# Side-chain edits to a minibinder against a putative secreted protein

The target is a putative secreted protein from Bilateria.

Target sequence: MLPVMYAICLDLRLLATRCEAGAPGPLLEKAAECLMGCFRVCAADNRSADKDTKRLGMLLLVNQLFKVYFRINKLHLCKPLIRAIESSSFRDHFPLAQQITYKYFSFIYKIIN

Starting minibinder: KKKKIKKLLIAIIKKYIKLAKAVIKEEYKEFLKKIKKILKDGGDDEEVEKALESYKDQVKNLKIIIKIFKNFVKFALKKLE

Structure prediction before any mutation:
């Protein structure tokens, strides 16, 4: 499941970005809505003690949402995402590249706010 | 360039629908292998039920992801009219 979801979410963001390269608009906003939907699928299932790969998808989606929210200047929507990741007991189990990307965006978010 | 992007959107949604169907088939095969192993190892009905619920949940979640993508493509095609 996760590899297919990763490919879909990446294509979603890239297609919306390509369509709205000059200025952000409704496609990037729709992409954020769709990415949030995928994030909820990853976050909702078997949270308590499950080592399921679905939770591993959360950080990739948060990073994709950062990229969209920064583009459309809706940075206030990053706060719930940061809270969700910081409260996760699996925070150190995410792939290193995703963790570095997350630290970059969360750091910039904190400086701006 | 709208015409080229519309063709790309249609091609990509068709590709992901086809891929999702293939993934569901593979998940079913893995589910059957897991059931056969449980029964061979003398596992109980609770283990079988857990395996079935895991399979159902995986299929359900993949269908939700595909529906989300279909909704994005539908929205995008309408905006590119």
């Amino acid at each position: 499941m996760l590899p297919v979801m990763y490919a879909i979410c990446l294509d979603l963001r890239l297609l919306a970005t390509r369509c709205e390269a000059g200025a952000p608009g409704p496609l990037l906003e729709k992409a954020a809505e769709c990415l949030m939907g995928c994030f909820r699928v990853c976050a909702a299932d078997n949270r308590s003690a499950d080592k399921d790969t679905k939770r591993l998808g959360m950080l990739l989606l948060v990073n994709q949402l950062f990229k969209v929210y920064f583009r459309i200047n809706k940075l206030h929507l990053c706060k719930p995402l940061i809270r969700a990741i910081e409260s996760s007991s699996f925070r150190d189990h995410f792939p290193l590249a995703q963790q570095i990307t997350y630290k970059y965006f969360s750091f910039i978010y904190k400086i701006i706010n | 360039k709208k015409k080229k992007i519309k063709k790309l959107l249609i091609a990509i949604i068709k590709k992901y629908i086809k891929l999702a169907k293939a993934v569901i088939k593979e998940e079913y095969k893995e589910f059957l292998k897991k059931i056969k192993k449980i029964l061979k190892d003398g596992g109980d009905d609770e283990e079988v039920e857990k395996a079935l619920e895991s399979y159902k949940d995986q299929v359900k979640n993949l269908k939700i992801i595909i529906k989300i993508f279909k909704n994005f493509v539908k929205f995008a095609l309408k905006k590119l009219e």

All structures and changes in binding described here are computational predictions, not measurements.

## The helical face and its margins

The first mutant is L19V/F75W. L19, in the binder's first helix, touches target V4, while F75, in its second, rests on target P26, L27 and K30. The mutant is a poorer predicted binder than the starting design, which remains the incumbent. Both new side chains keep those partners, but binder D57 loses its salt bridge to target K54. The shorter valine or bulkier tryptophan may fit less snugly.

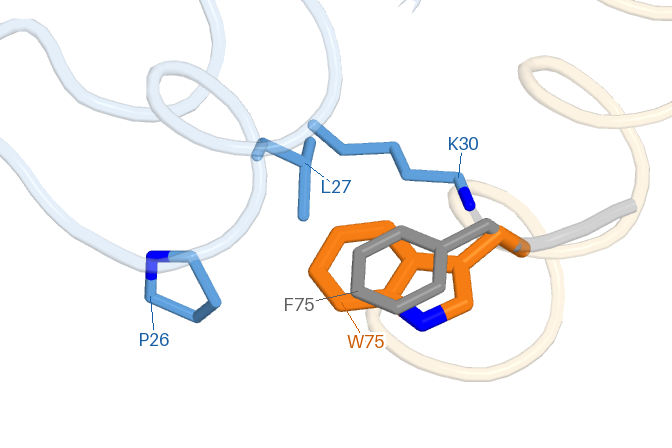
F75W beside target P26, L27 and K30, with the old side chain gray, the new one orange and target residues blue. Each close-up shows one of several predicted models, with close polar atoms joined by dashes; the text follows the consensus of the predictions, so the two can differ.

D57E/F75W pairs the same tryptophan with a longer acid in place of the one that bridges to target K54. The calculation disfavors it. W75 keeps its neighbors and binder V23, E27 and Q58 gain contact with target M1, but E57 lacks the bridge and approaches target D45. Repulsion between the acids may contribute.

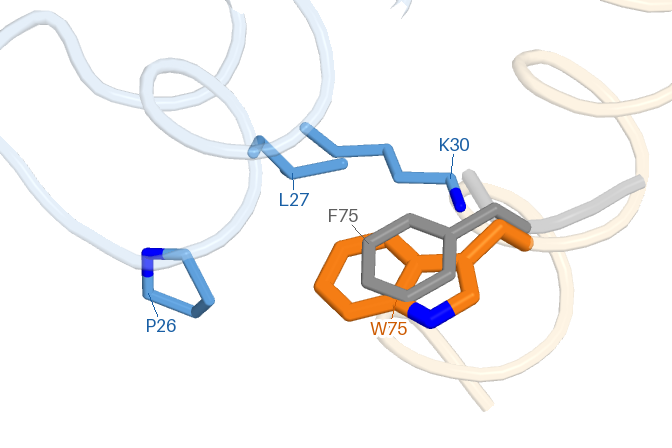
F75W with target P26, L27 and K30.

I65V/I68V shortens adjacent side chains of the second helix: I65 lies against target M5, C38 and V41, and I68 against target C34, G37 and C38. Predicted binding weakens. V65 trades target V41 for I8, and V68 retains only target C34, suggesting that valine underfills this largely nonpolar surface.

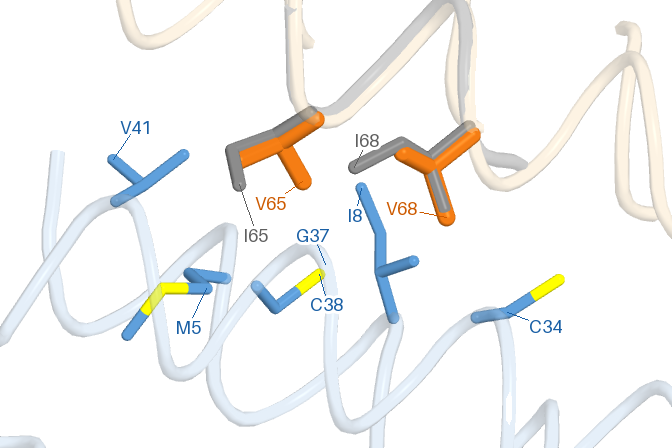
I65V/I68V among target M5, I8, C34, G37, C38 and V41.

F69K/A76Y replaces a ring seated on target I8 and L12 and an alanine that grazes target L27. This mutant is strongly disfavored. The model cannot place it confidently, so its contacts are unknown. Burying lysine's charge among aliphatic residues is probably costly, and the tyrosine may add crowding.

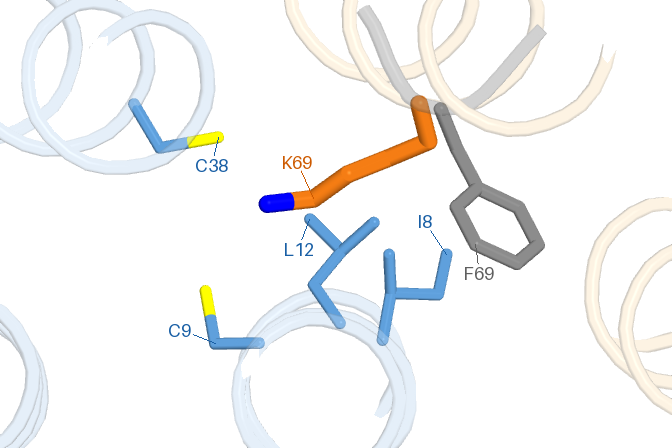
F69K near target I8, C9, L12 and C38.

In I64G/F75Y, the residues replaced are I64, which only brushes target V41, and the ring over target P26, L27 and K30. The result is a poorer predicted binder. Y75 preserves the ring's contacts, G64 has no steady partner, and binder D57 switches from target K54 to R47. Glycine may loosen the helix, although a cost from tyrosine's hydroxyl cannot be excluded.

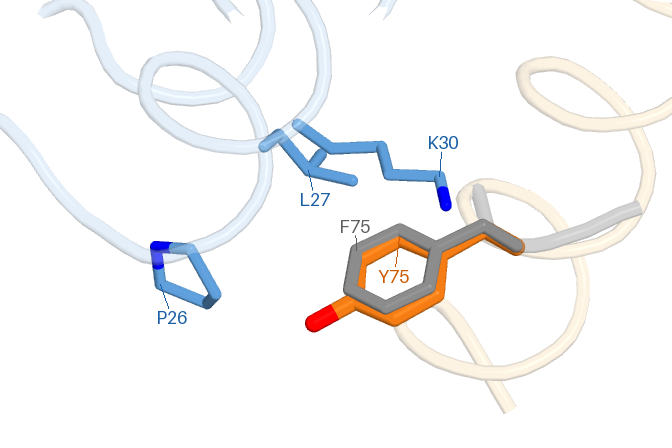
F75Y against target P26, L27 and K30.

## Aromatic and aliphatic contacts of the two helices

Y16F/E27K edits the first helix. Y16 lies against target A7, I8 and D11 and hydrogen-bonds to both D11 and the A7 backbone, whereas E27 scarcely reaches target M1. Predicted binding falls sharply. F16 forms neither hydrogen bond and instead meets target M1, V4 and I8, while K27 makes no lasting contact. The tyrosine hydroxyl plausibly holds the ring in place, though its removal is not tested alone.

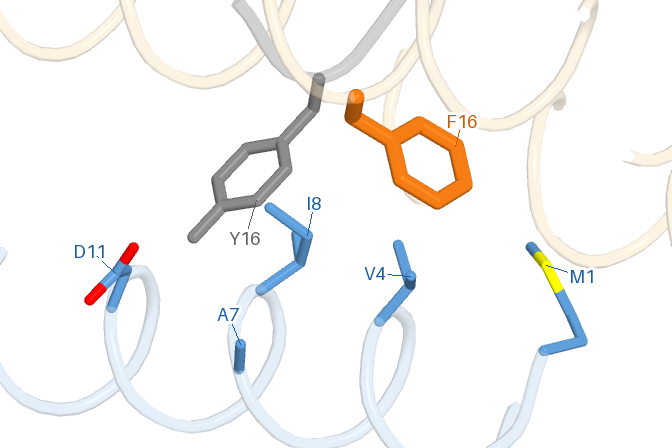
F16, from the Y16F edit, with target M1, V4, A7, I8 and D11.

I68S/F75M replaces the isoleucine over target C34, G37 and C38 and the ring over target P26, L27 and K30. The calculation heavily disfavors the pair. M75 reaches the same partners, but S68 holds only target C34, and binder I65 loses target V41. A small polar serine probably leaves this patch poorly covered.

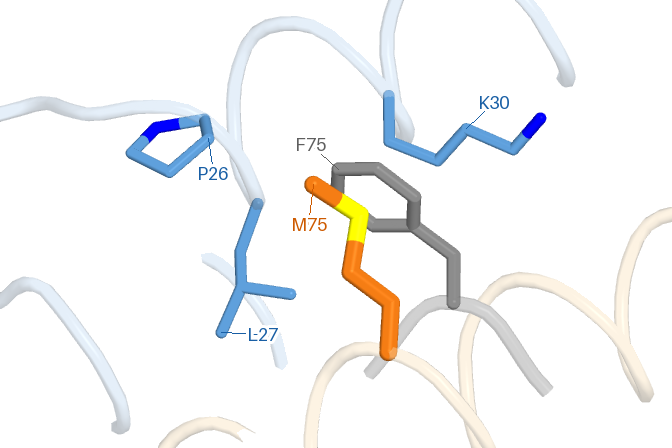
F75M alongside target P26, L27 and K30.

I68L/F75H alters the same sites, again facing target C34, G37 and C38 and target P26, L27 and K30. It is a much poorer predicted binder. L68 touches only target G37, and H75 only target K30. Since leucine matches isoleucine in size, branching may matter at position 68; histidine may also be too polar for the proline and leucine opposite it.

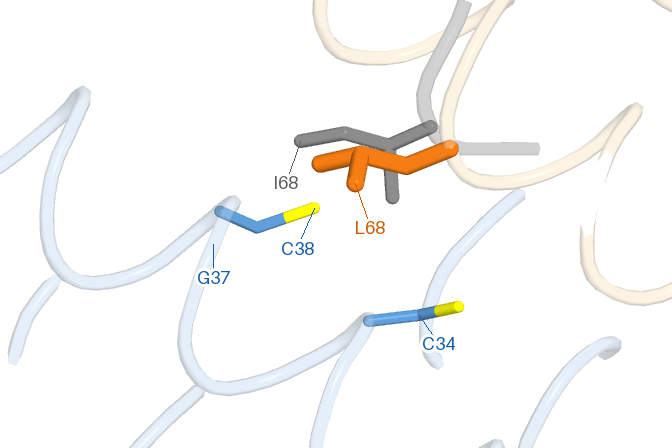
I68L opposite target C34, G37 and C38.

Y16K/I68P exchanges the tyrosine bonded to target A7 and D11 and the isoleucine on target C34, G37 and C38. Predicted binding is far weaker, and no reliable bound arrangement emerges. Lysine could in principle pair with target D11 but lacks the ring's flat surface, and proline is likely to distort the second helix.

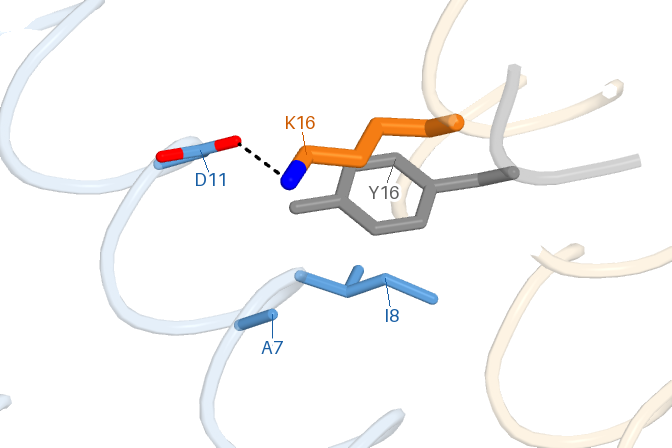
Y16K near target A7, I8 and D11.

F75L/A76Y changes the ring on target P26, L27 and K30 and the neighboring alanine, which lightly touches target L27. The mutant is disfavored by a wide margin. L75 loses target P26, while Y76 reaches target L15, C19 and L27. Binder I5 comes away from target C19, and binder L8 and I12 from target L15, so the tyrosine appears to displace the first helix from its partners.

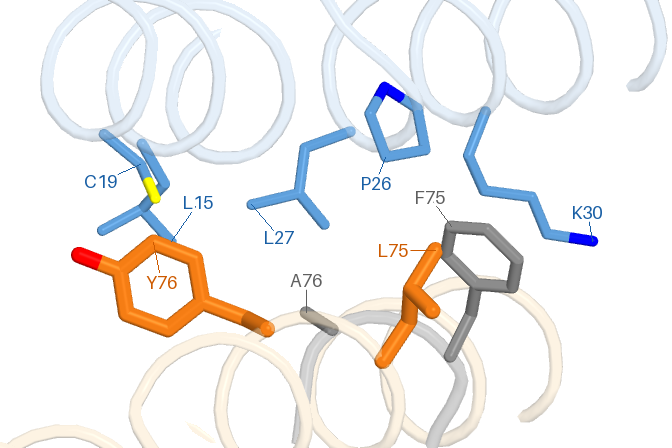
F75L/A76Y with target L15, C19, P26, L27 and K30.

I65V/F69Y edits the isoleucine on target M5, C38 and V41 and the phenylalanine on target I8 and L12. It is a poorer predicted binder than the incumbent. V65 again misses target V41, and Y69 keeps the ring's partners without gaining a hydrogen bond. Shorter reach or an unpaired hydroxyl could account for the loss.

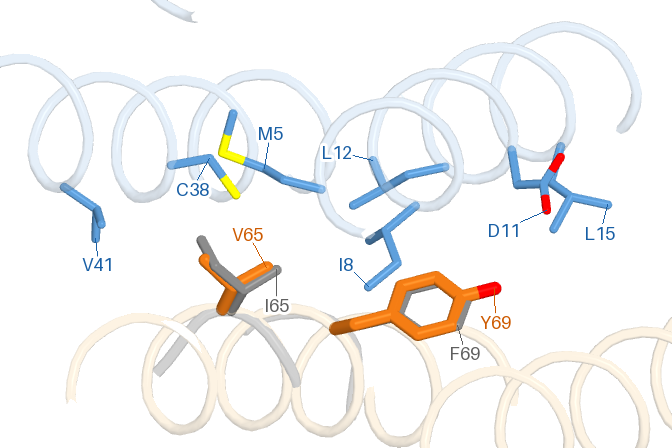
I65V/F69Y amid target M5, I8, D11, L12, L15, C38 and V41.

In N61E/F75V, the outgoing asparagine contacts target V41 and K54, and the outgoing ring target P26, L27 and K30. The calculation prefers the incumbent. E61 forms salt bridges with target R47 and K54 but sits near target D45, and binder D57 loses its own bridge. V75 retains only target K30. The new ion pairs apparently do not offset the repulsion and lost packing.

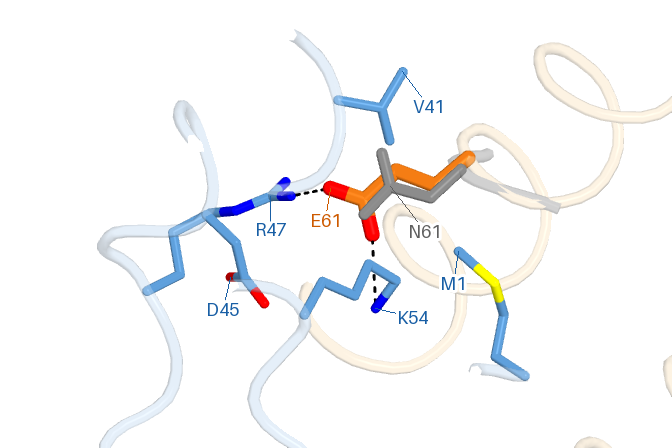
N61E beside target M1, V41, D45, R47 and K54.

K15E/F72M reverses a charge that just reaches target D11 and replaces a ring nested among target L12, A16, K30, A31 and C34. This is a far poorer predicted binder, with no trustworthy placement on the target. Flexible methionine may fill the pocket less well than a rigid ring, and E15 may repel target D11.

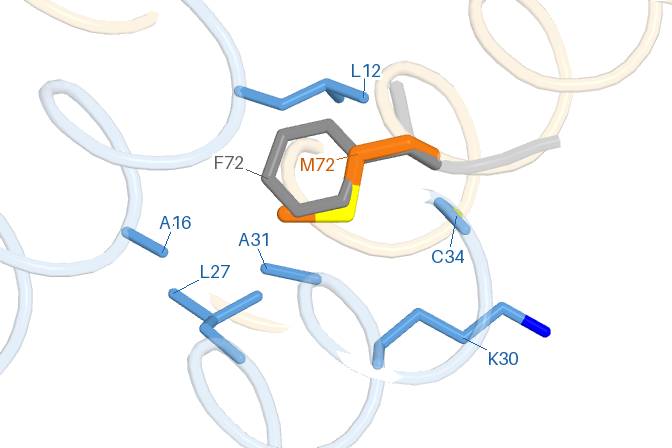
F72M at target L12, A16, L27, K30, A31 and C34.

Y16N/F72R substitutes both the tyrosine bonded to target A7 and D11 and the ring enclosed by target L12, A16, K30, A31 and C34. The calculation strongly disfavors it and leaves its position uncertain. Asparagine is probably too short to stand in for tyrosine, while arginine would bring charge into a mostly nonpolar pocket beside target K30.

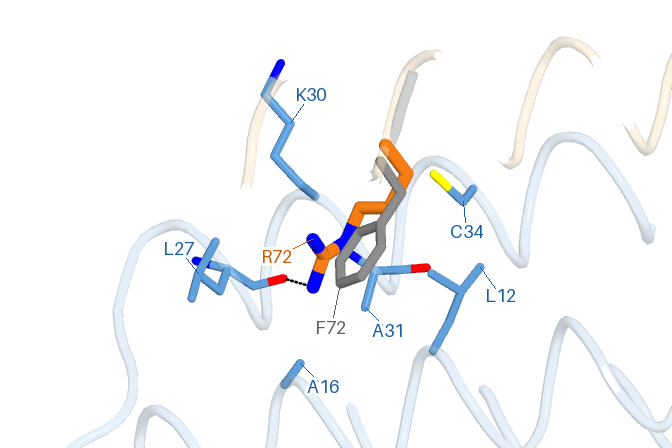
F72R with target L12, A16, L27, K30, A31 and C34.

## The target's charged loop and the second helix

D57Q/Q58F replaces the aspartate bridged to target K54 and a glutamine in marginal contact with target M1. The mutant is a better predicted binder and becomes the incumbent. F58 lies against target M1 and R47, Q57 grazes target D45, and binder I65 adds target I8. The ring may profit from the long methionine and arginine side chains, and a neutral residue at position 57 avoids repelling target D45. Neither edit is isolated, but the original salt bridge is dispensable in this pairing.

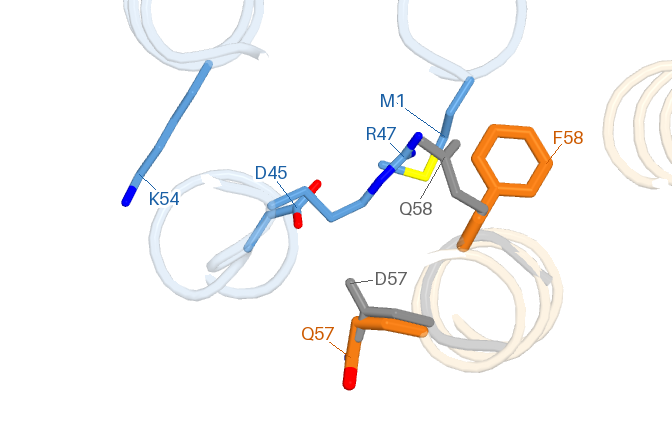
D57Q/Q58F with target M1, D45, R47 and K54.

S54D/K79V is added to this incumbent. Binder S54 only skims target R47, and K79, near the helix's far end, rests on target P26 and L27. The calculation favors the mutant, so all four edits are carried forward. D54 leans on target R47 and hydrogen-bonds to target S48, V79 keeps the lysine's partners, and binder I65 gives up target I8. The gain could come from an acid suiting the basic loop residue, from valine suiting the nonpolar patch, or from both.

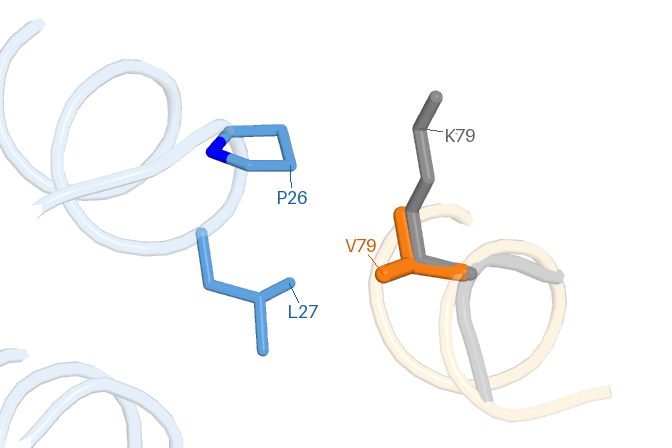
K79V against target P26 and L27.

K34E/I65F changes a first-helix lysine with no steady target partner and the isoleucine on target M5, C38 and V41. It is a poorer predicted binder, and the incumbent stands. E34 also has no steady partner. F65 keeps the old contacts and adds target M1, C9 and C42, but binder F58 loses target R47. The larger ring may disturb the fit at the loop, though the charge reversal could also matter.

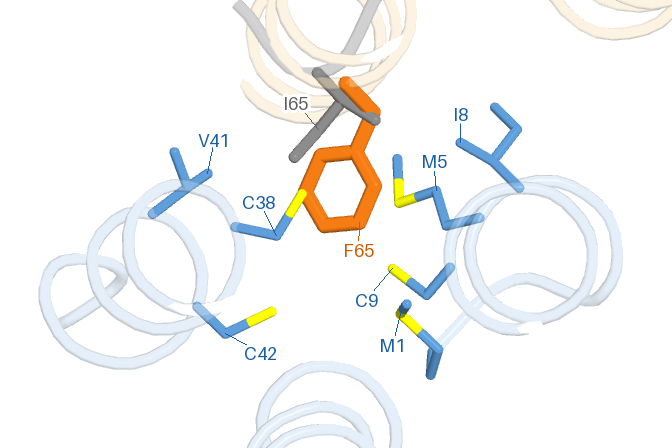
I65F among target M1, M5, I8, C9, C38, V41 and C42.

## What the predictions favor

The best design carries S54D/D57Q/Q58F/K79V. It is a far better predicted binder than the starting design, and its interface is modelled with confidence.

Final minibinder: KKKKIKKLLIAIIKKYIKLAKAVIKEEYKEFLKKIKKILKDGGDDEEVEKALEDYKQFVKNLKIIIKIFKNFVKFALKVLE

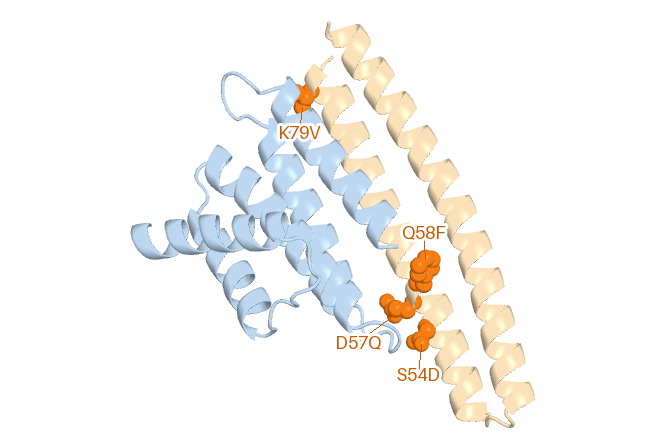
The final complex, with the target pale blue, the binder pale orange and side chains that differ from the start as orange spheres.

Because every mutant combines edits, preferences at single positions are inferences. The predictions favor retaining the binder's nonpolar core: I65 on target M5, C38 and V41; I68 on target C34, G37 and C38; F69 on target I8 and L12; F72 in the pocket around target L12, A16 and A31; and F75 over target P26, L27 and K30. On the first helix, Y16 offers both a ring and hydrogen bonds to target A7 and D11, while I5, L8, I12 and L19 supply aliphatic contacts with target C19, L15 and V4.

The predicted gains lie at the margins. They accompany an aromatic residue at binder position 58 against target M1 and R47, a neutral amide at 57, an aspartate at 54 beside target R47 and S48, and a small nonpolar residue at 79.

The calculations argue against charged, polar or reshaped side chains in the core, glycine or proline within the second helix, a bulky residue at binder position 76, and glutamates close to target D45. Added contacts or salt bridges do not ensure better predicted binding when they displace existing ones.